User: The target is peroxynitrite isomerase from Kineosporiaceae, possibly just one domain of it. The site lies mostly on its strands, with a few loop residues alongside.

Target sequence: MPLAWLIGRWEGAGVVGYPTIESANFGQEVEFRHDGRPFLHYRSQAWELDGAGNRVRPLASETGFWRPGENGDLEVLLTHPTGYVEIYVGSVEGPRVNLHTDMVARTPTAKEYTAAQRMYGLVESDLMWVMDMAAVGQPMQSHASAQLKRVE

Starting nanobody: QVQLQESGGGLVQPGGSLRLSCAASGFTFKNYGMSWVRQAPGEGREWVSYISFNGGLIYYADSVKGRFTIARDNVKNTLYLLMDSLKSDDTAVYYCARPARPNYIAIKGFPVGVWGQGTQVTVSS

Structure prediction before any mutation:
Amino acid sequence: MPLAWLIGRWEGAGVVGYPTIESANFGQEVEFRHDGRPFLHYRSQAWELDGAGNRVRPLASETGFWRPGENGDLEVLLTHPTGYVEIYVGSVEGPRVNLHTDMVARTPTAKEYTAAQRMYGLVESDLMWVMDMAAVGQPMQSHASAQLKRVE
Amino acid sequence: QVQLQESGGGLVQPGGSLRLSCAASGFTFKNYGMSWVRQAPGEGREWVSYISFNGGLIYYADSVKGRFTIARDNVKNTLYLLMDSLKSDDTAVYYCARPARPNYIAIKGFPVGVWGQGTQVTVSS
């Protein structure tokens, strides 16, 4: 119930950057599915965009589960092909979600990544999100954000 | 000393055109997406348009689509808003706005970190 506004497919674009990487515009597809059990199945794929808005190469993907609890509590479990597993904790209030990492685990070959924070929200029916990250020797700071429109 | 200075406002007839400019200083302009926001008398602030750090993503509010054009010049550190087919409903103070952080899209009420002083646009017959 508290996450019902997320259910569906979303498409849009965003910006990504960090002190250690070149900034880029990206396209993104996001899906939240519900099968009657008390969680959402979440999937996200992103692609770098060129100056004309064409997809030029795959970027980040992630998948996992969004687990609403009592009194607006929220847990999110994510896995990443780049070698990370994350546990987020936070809250949902209306069409607004705030998350921060409780734990980040990484494989031996993954780059350093210690923490992140995320905010998701609806603004005029669009799903908007921002992510701050502490990684690769850098303190917590802005990493990515996007605006997505519901397509299903 | 981050600073945003708007100019180019004025009085114009309905159907007319204006070009607003925003000179940016005190920060690395090319690292930030930028927005225009407006505030009509007695109203809250209304987001108008956004352009990403390199111009690759551009968004408009429905109320201005097809009439307004946002642009940027990262060599001159200047943001522009070209306004055509102006209507009385476009009367407002127009603000140049920068997000608090470089990788934030500052649209539709997401937090804005820095505002200019604004330039008045008045559309009346």
């Amino acid at each position: 119930m508290p996450l019902a506004w997320l259910i569906g497919r979303w498409e849009g674009a965003g910006v990504v950057g960090y002190p250690t990487i070149e900034s880029a515009n990206f396209g993104q597809e996001v899906e939240f599915r519900h099968d009657g059990r008390p969680f959402l199945h979440y999937r996200s794929q992103a692609w770098e965009l060129d100056g004309a808005g064409n997809r030029v190469r795959p970027l980040a993907s992630e998948t996992g589960f969004w687990r609403p609890g009592e009194n607006g509590d929220l847990e999110v479990l994510l896995t990443h092909p780049t070698g990370y597993v994350e546990i987020y904790v936070g809250s949902v209030e209306g069409p607004r979600v705030n998350l921060h990492t409780d734990m980040v685990a990484r494989t031996p070959t993954a780059k350093e990544y210690t923490a992140a924070q995320r905010m998701y929200g609806l603004v005029e029916s669009d799903l908007m999100w921002v992510m701050d990250m502490a990684a690769v020797g850098q303190p917590m700071q802005s990493h990515a954000s996007a605006q997505l429109k519901r397509v299903e | 000393q981050v600073q945003l200075q708007e100019s180019g406002g004025g009085l114009v007839q309905p159907g007319g055109s204006l070009r607003l400019s925003c000179a940016a200083s005190g920060f690395t302009f090319k690292n930030y997406g930028m927005s225009w926001v407006r505030q009509a008398p007695g109203e809250g602030r209304e987001w108008v348009s956004y352009i990403s750090f390199n111009g690759g993503l551009i968004y408009y509010a429905d109320s201005v689509k097809g009439r307004f054009t946002i642009a940027r010049d990262n060599v001159k550190n200047t943001l522009y808003l070209l306004m055509d087919s102006l209507k009385s409903d476009d009367t407002a103070v127009y603000y140049c706005a920068r997000p608090a952080r470089p990788n934030y899209i500052a649209i539709k009420g997401f937090p804005v970190g820095v505002w200019g002083q604004g330039t008045q646009v008045t559309v009346s017959s």

How do they meet?

Reply: The nanobody's CDR2 sits around target N25, while CDR3 covers strand residues such as M128, V130 and S145. Numbering is sequential along each chain, not an antibody scheme. All structures and outcomes here are computed predictions, not lab measurements.

User: Binder S52 hydrogen-bonds to target N25, and binder F53 rests against V15, S23 and A24. Would S52D with F53L be worth keeping?

Reply: No, predicted binding declines sharply. The design has no reliable pose, and the two swaps' effects cannot be separated.

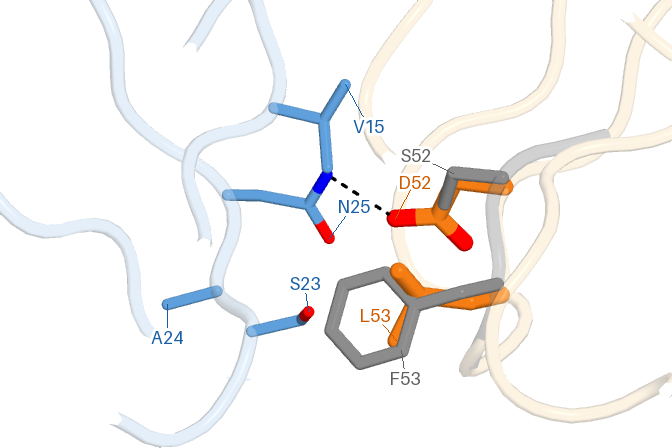
S52D and F53L beside target V15, S23, A24 and N25, with old side chains gray, new ones orange and target residues blue. Dashes in these pictures mark polar contacts in a single prediction; some don't hold up in repeat predictions, and the text doesn't count them.

User: Binder L57 lies against target A13, G14 and N25. Could L57E boost binding?

Reply: No, it is predicted to reduce binding greatly, with no dependable placement. Glutamate probably fares badly on a patch with no positive residue to balance its charge.

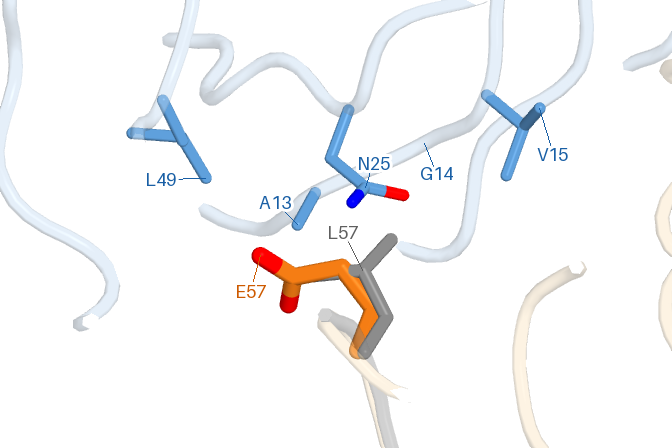
L57E near target A13, G14 and N25.

User: Binder K108 touches target V123 and forms a salt bridge with D126. Would K108I be a gain or a loss?

Reply: A predicted loss. Isoleucine only grazes V123, and binder Y59 loses contact with target Q147. The missing charge pair is the likely cause.

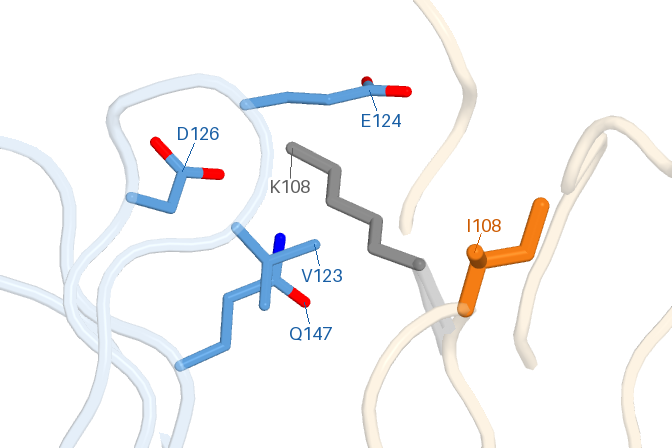
K108I near target V123, E124 and D126.

User: Would S52Y, replacing the serine bonded to target N25, be worth adopting?

Reply: No, modelled binding falls steeply. No convincing complex emerges, perhaps because the ring needs more room than this spot offers.

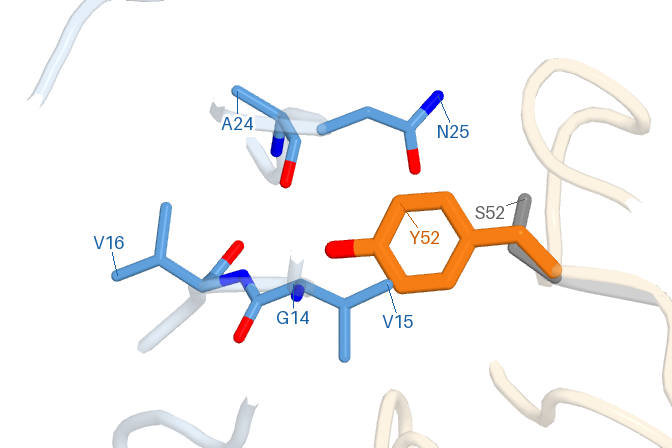
S52Y overlaid on the earlier design's pose, near target V15, A24 and N25.

User: Binder N54 hydrogen-bonds to target N25. Binder Y104 lies on target V130 and S142 and bonds to D132. Could N54S with Y104K strengthen binding?

Reply: No, expected binding is much weaker, and the pose is uncertain. Lysine could in principle pair with D132 but lacks tyrosine's flat ring, while serine may fall short of N25. Either could be responsible.

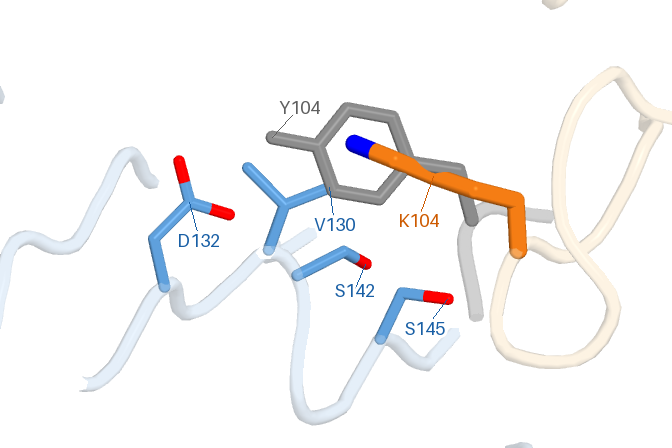
Y104K near target V130, D132 and S142.

User: Is S52Q, another polar residue in place of the serine bonded to target N25, a gain or a loss?

Reply: A large predicted loss, without a trustworthy pose. Being able to hydrogen-bond seems insufficient here, and glutamine may simply be too long.

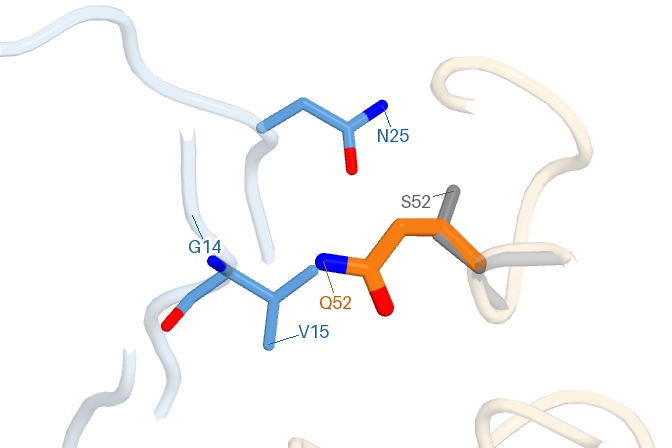
S52Q overlaid on the earlier design's pose, near target G14, V15 and N25.

User: Binder I105 contacts target G14, S145 and A146, and binder I107 contacts M128 and Q147. Would I105L with I107A be worth keeping?

Reply: Not especially; predicted binding barely changes. L105 retains a backbone hydrogen bond to S145 and trades G14 for V15 and Q147. A107 hardly reaches its partners, and binder Y59 leaves Q147. Gains and losses may cancel, and neither swap is adopted here.

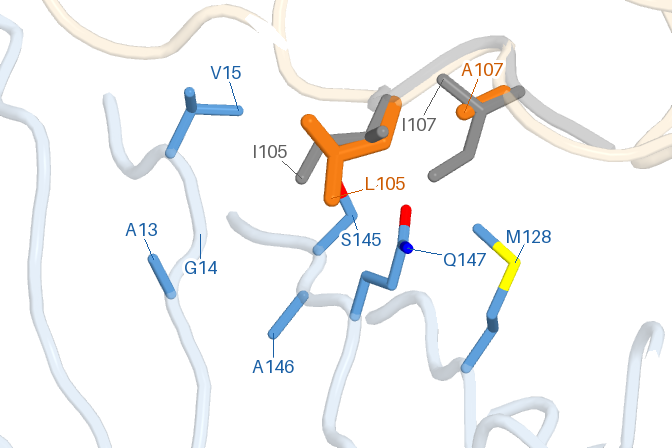
I105L and I107A near target V15, M128, S145 and Q147.

User: Binder G56 just brushes target N25. Could G56S boost binding?

Reply: No, it is predicted to reduce it. Serine bonds to N25 and touches target G51, so the contacts don't explain the decline. The starting nanobody remains the working design.

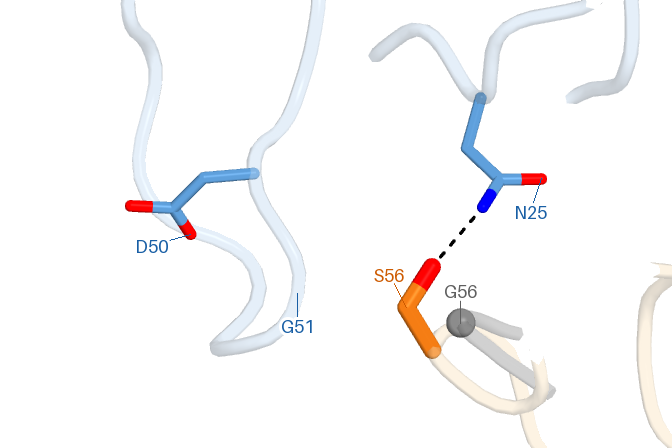
G56S near target N25, D50 and G51.

User: Binder N103 touches target V16, G17 and H143 and bonds to G17's backbone. Would N103H be a gain or a loss, paired with I105L at the position contacting G14, S145 and A146?

Reply: A predicted gain, and both swaps join the working design. H103 keeps those contacts and adds a hydrogen bond to target S23. L105 again reaches V15 and Q147, and binder F110 meets target S145. The added bond may help, though neither swap is tested alone.

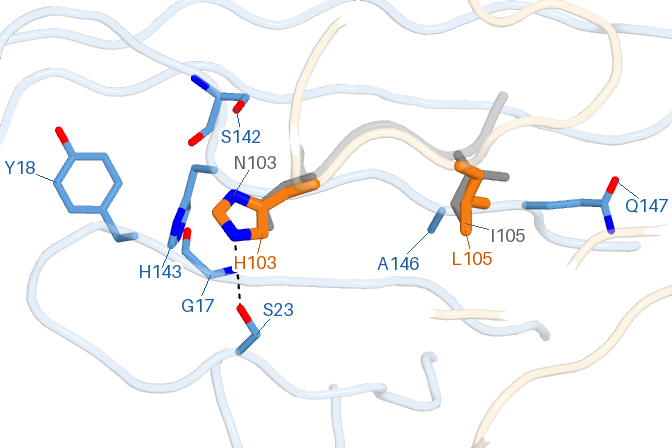
N103H and I105L near target G17, S23, H143 and Q147.

User: Binder P111 has no lasting contact with the target. Would P111L be worth keeping?

Reply: Yes, computed binding improves, so it is carried forward. L111 settles on target V130, binder K108 bonds to Q147, and binder F110 exchanges S145 for M119. Leucine probably extends the cover over this hydrophobic patch, and removing proline may let the loop adjust.

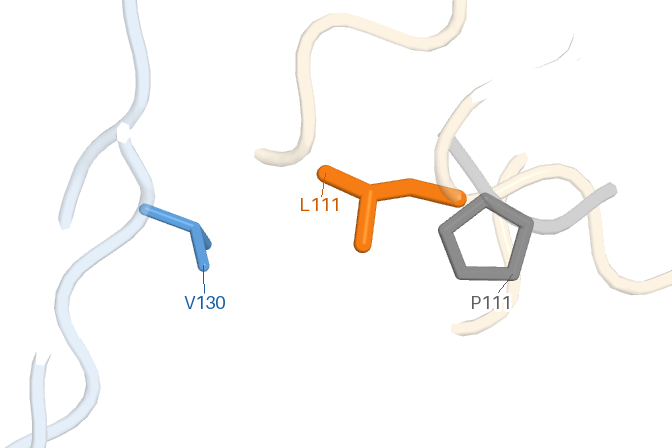
P111L near target V130.

User: Binder H103 contacts target V16, G17 and S23, while binder L105 contacts V15 and S145 through Q147. Could H103S with L105Y raise affinity?

Reply: No, predicted affinity drops sharply. S103 bonds to the target backbone at G17 and H143, and Y105 does so at A13 and G14. However, the S23 bond goes, binder L57 loses G14, and binder K108 loses Q147. The new bonds may not repay the disturbance around them.

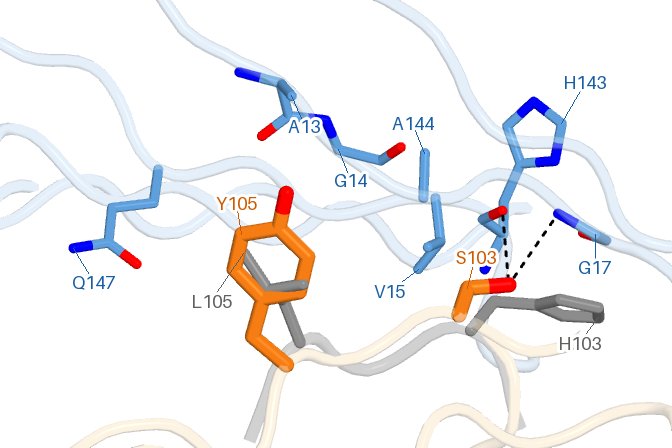
H103S and L105Y near target A13, G14, G17 and H143.

User: Binder S52 bonds to target N25, and binder L111 covers V130. Is S52N with L111P a gain or a loss?

Reply: A heavy predicted loss, with no reliable placement. Restoring proline undoes a helpful swap, and asparagine may crowd N25, but their shares are unknown.

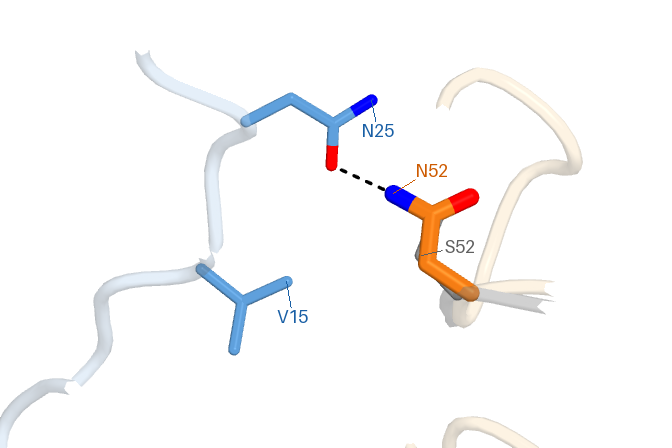
S52N near target V15 and N25.

User: Binder F53 now rests on target S23 and A24, and binder L105 on V15 and S145 through Q147. Would F53L with L105V be worth adopting?

Reply: No, modelled binding declines greatly. L53 keeps only S23. V105 holds the backbone bond to S145 but otherwise meets just G14 and V15, and binder K108 loses its Q147 bond. The smaller side chains probably cover too little surface.

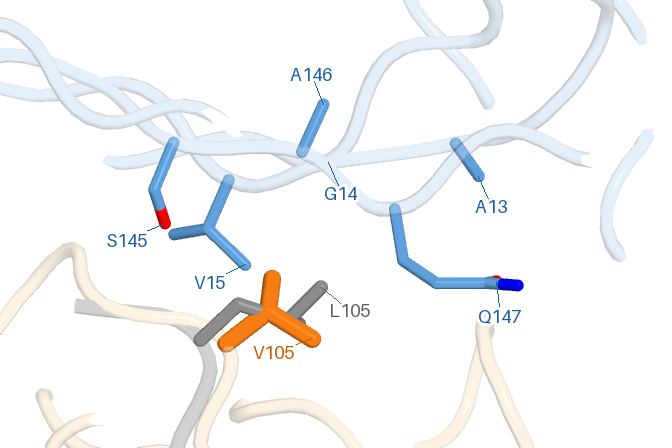
L105V near target G14, V15, S145 and Q147.

User: Binder Y50 skims target V15, and binder Y104 bonds to D132 while lying on V130 and S142. Could Y50A with Y104F boost binding?

Reply: No, a large reduction is predicted. A50 makes no lasting contact. F104 keeps its packing and adds A144 and S145, but cannot bond to D132, and binder L105 and K108 both lose Q147. The missing hydroxyl is a plausible cause, though removing Y50 could also matter.

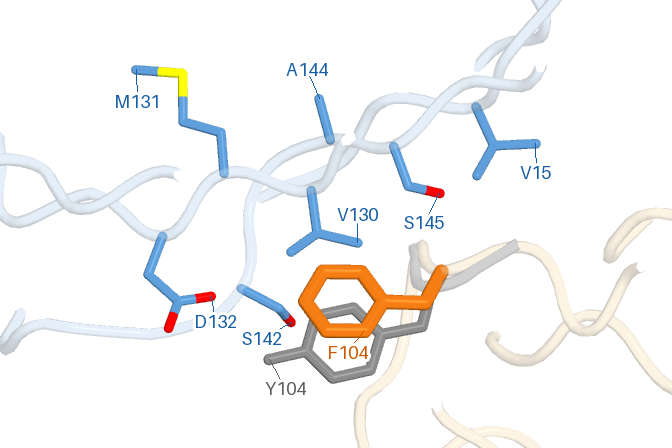
Y104F near target V130, D132, S142 and A144.

User: Would Y104W alone, at that same contact with target V130, S142 and D132, be a gain or a loss?

Reply: A large computed loss, leaving the pose uncertain. Tryptophan is bulkier and has no hydroxyl, which suggests this spot suits tyrosine's particular shape and polar tip.

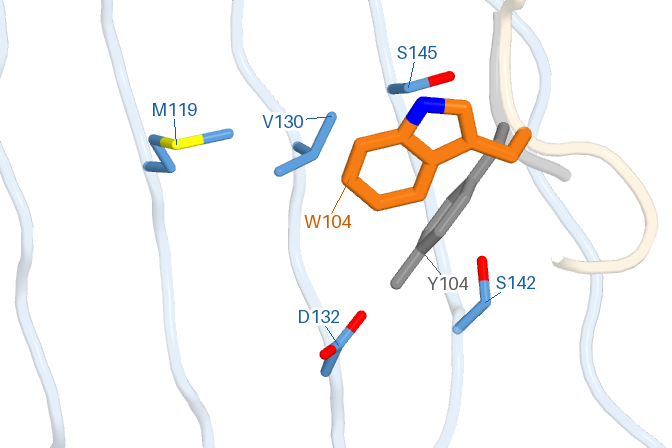
Y104W near target M119, V130, D132 and S142.

User: Would S52I, removing the hydroxyl beside target N25, be worth keeping?

Reply: No, predicted binding declines. Isoleucine lies against target V15 and N25, but binder positions 52 and 54 both lose their hydrogen bonds to N25. Serine seems to suit this position by being both small and polar.

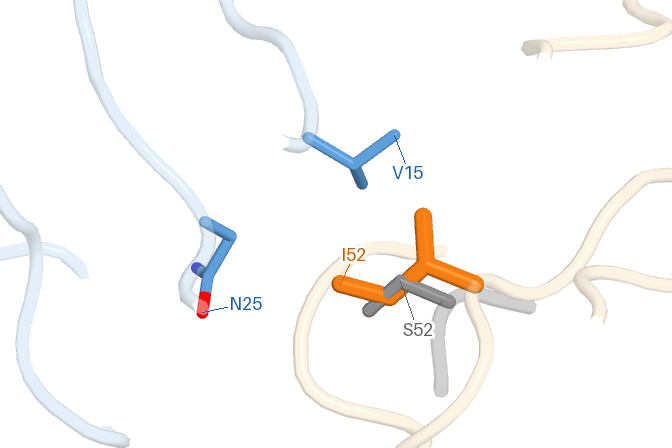
S52I near target V15 and N25.

User: Binder P102's backbone bonds to target S142. Binder K108 now touches target V123, pairs with E124 and D126, and bonds to Q147, though it sits near the like-charged K149. Could P102S with K108S strengthen binding?

Reply: No, expected binding is far weaker, with no dependable pose. Losing the salt bridges probably hurts, as with K108I, and replacing proline may also loosen the loop.

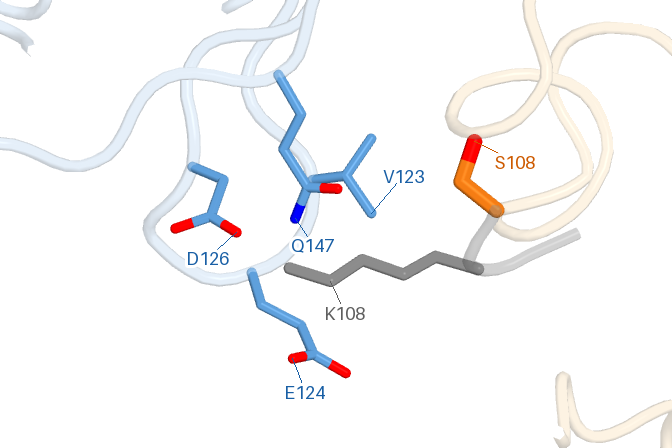
K108S near target V123, E124, D126 and Q147.

User: Neither binder A100 nor V112 steadily touches the target. Would A100E with V112I be a gain or a loss?

Reply: A predicted gain, and both enter the working design. Neither new residue makes steady target contact, and binder H103 loses a backbone bond to target S145, so the contacts leave this improvement unexplained.

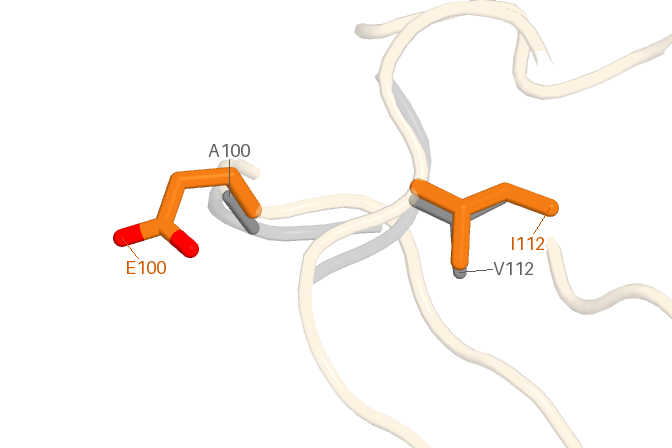
A100E and V112I, with no target residue close enough to draw.

User: Which design comes out best overall?

Reply: The one carrying A100E, N103H, I105L, P111L and V112I. It is predicted to bind far better than the start, with a confidently modelled interface.

Its sequence: QVQLQESGGGLVQPGGSLRLSCAASGFTFKNYGMSWVRQAPGEGREWVSYISFNGGLIYYADSVKGRFTIARDNVKNTLYLLMDSLKSDDTAVYYCARPERPHYLAIKGFLIGVWGQGTQVTVSS

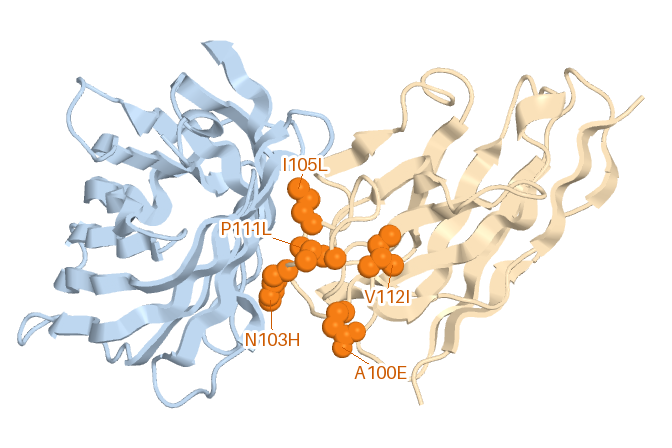
The whole final complex, with the target pale blue, the binder pale orange and side chains changed from the start as orange spheres.

User: What does this target want from a binder?

Reply: In CDR2, the predictions favor small, polar S52 alongside N54, both bonding to target N25. Hydrophobic F53 and L57 flank them, covering target S23 and A24, and A13 and G14, respectively.

In CDR3, they favor tyrosine at 104 to reach target D132, a positive residue at 108 beside D126, and leucine at 111 over V130. Binder I107 and F110 supply hydrophobic cover around target M128. Binder H103 with L105, and E100 with I112, are supported only as pairs.

The predictions argue against enlarging binder position 52, putting a negative charge at 57, or replacing Y104 or K108. Extra hydrogen bonds alone are a poor guide, since some designs gain them and still lose predicted affinity.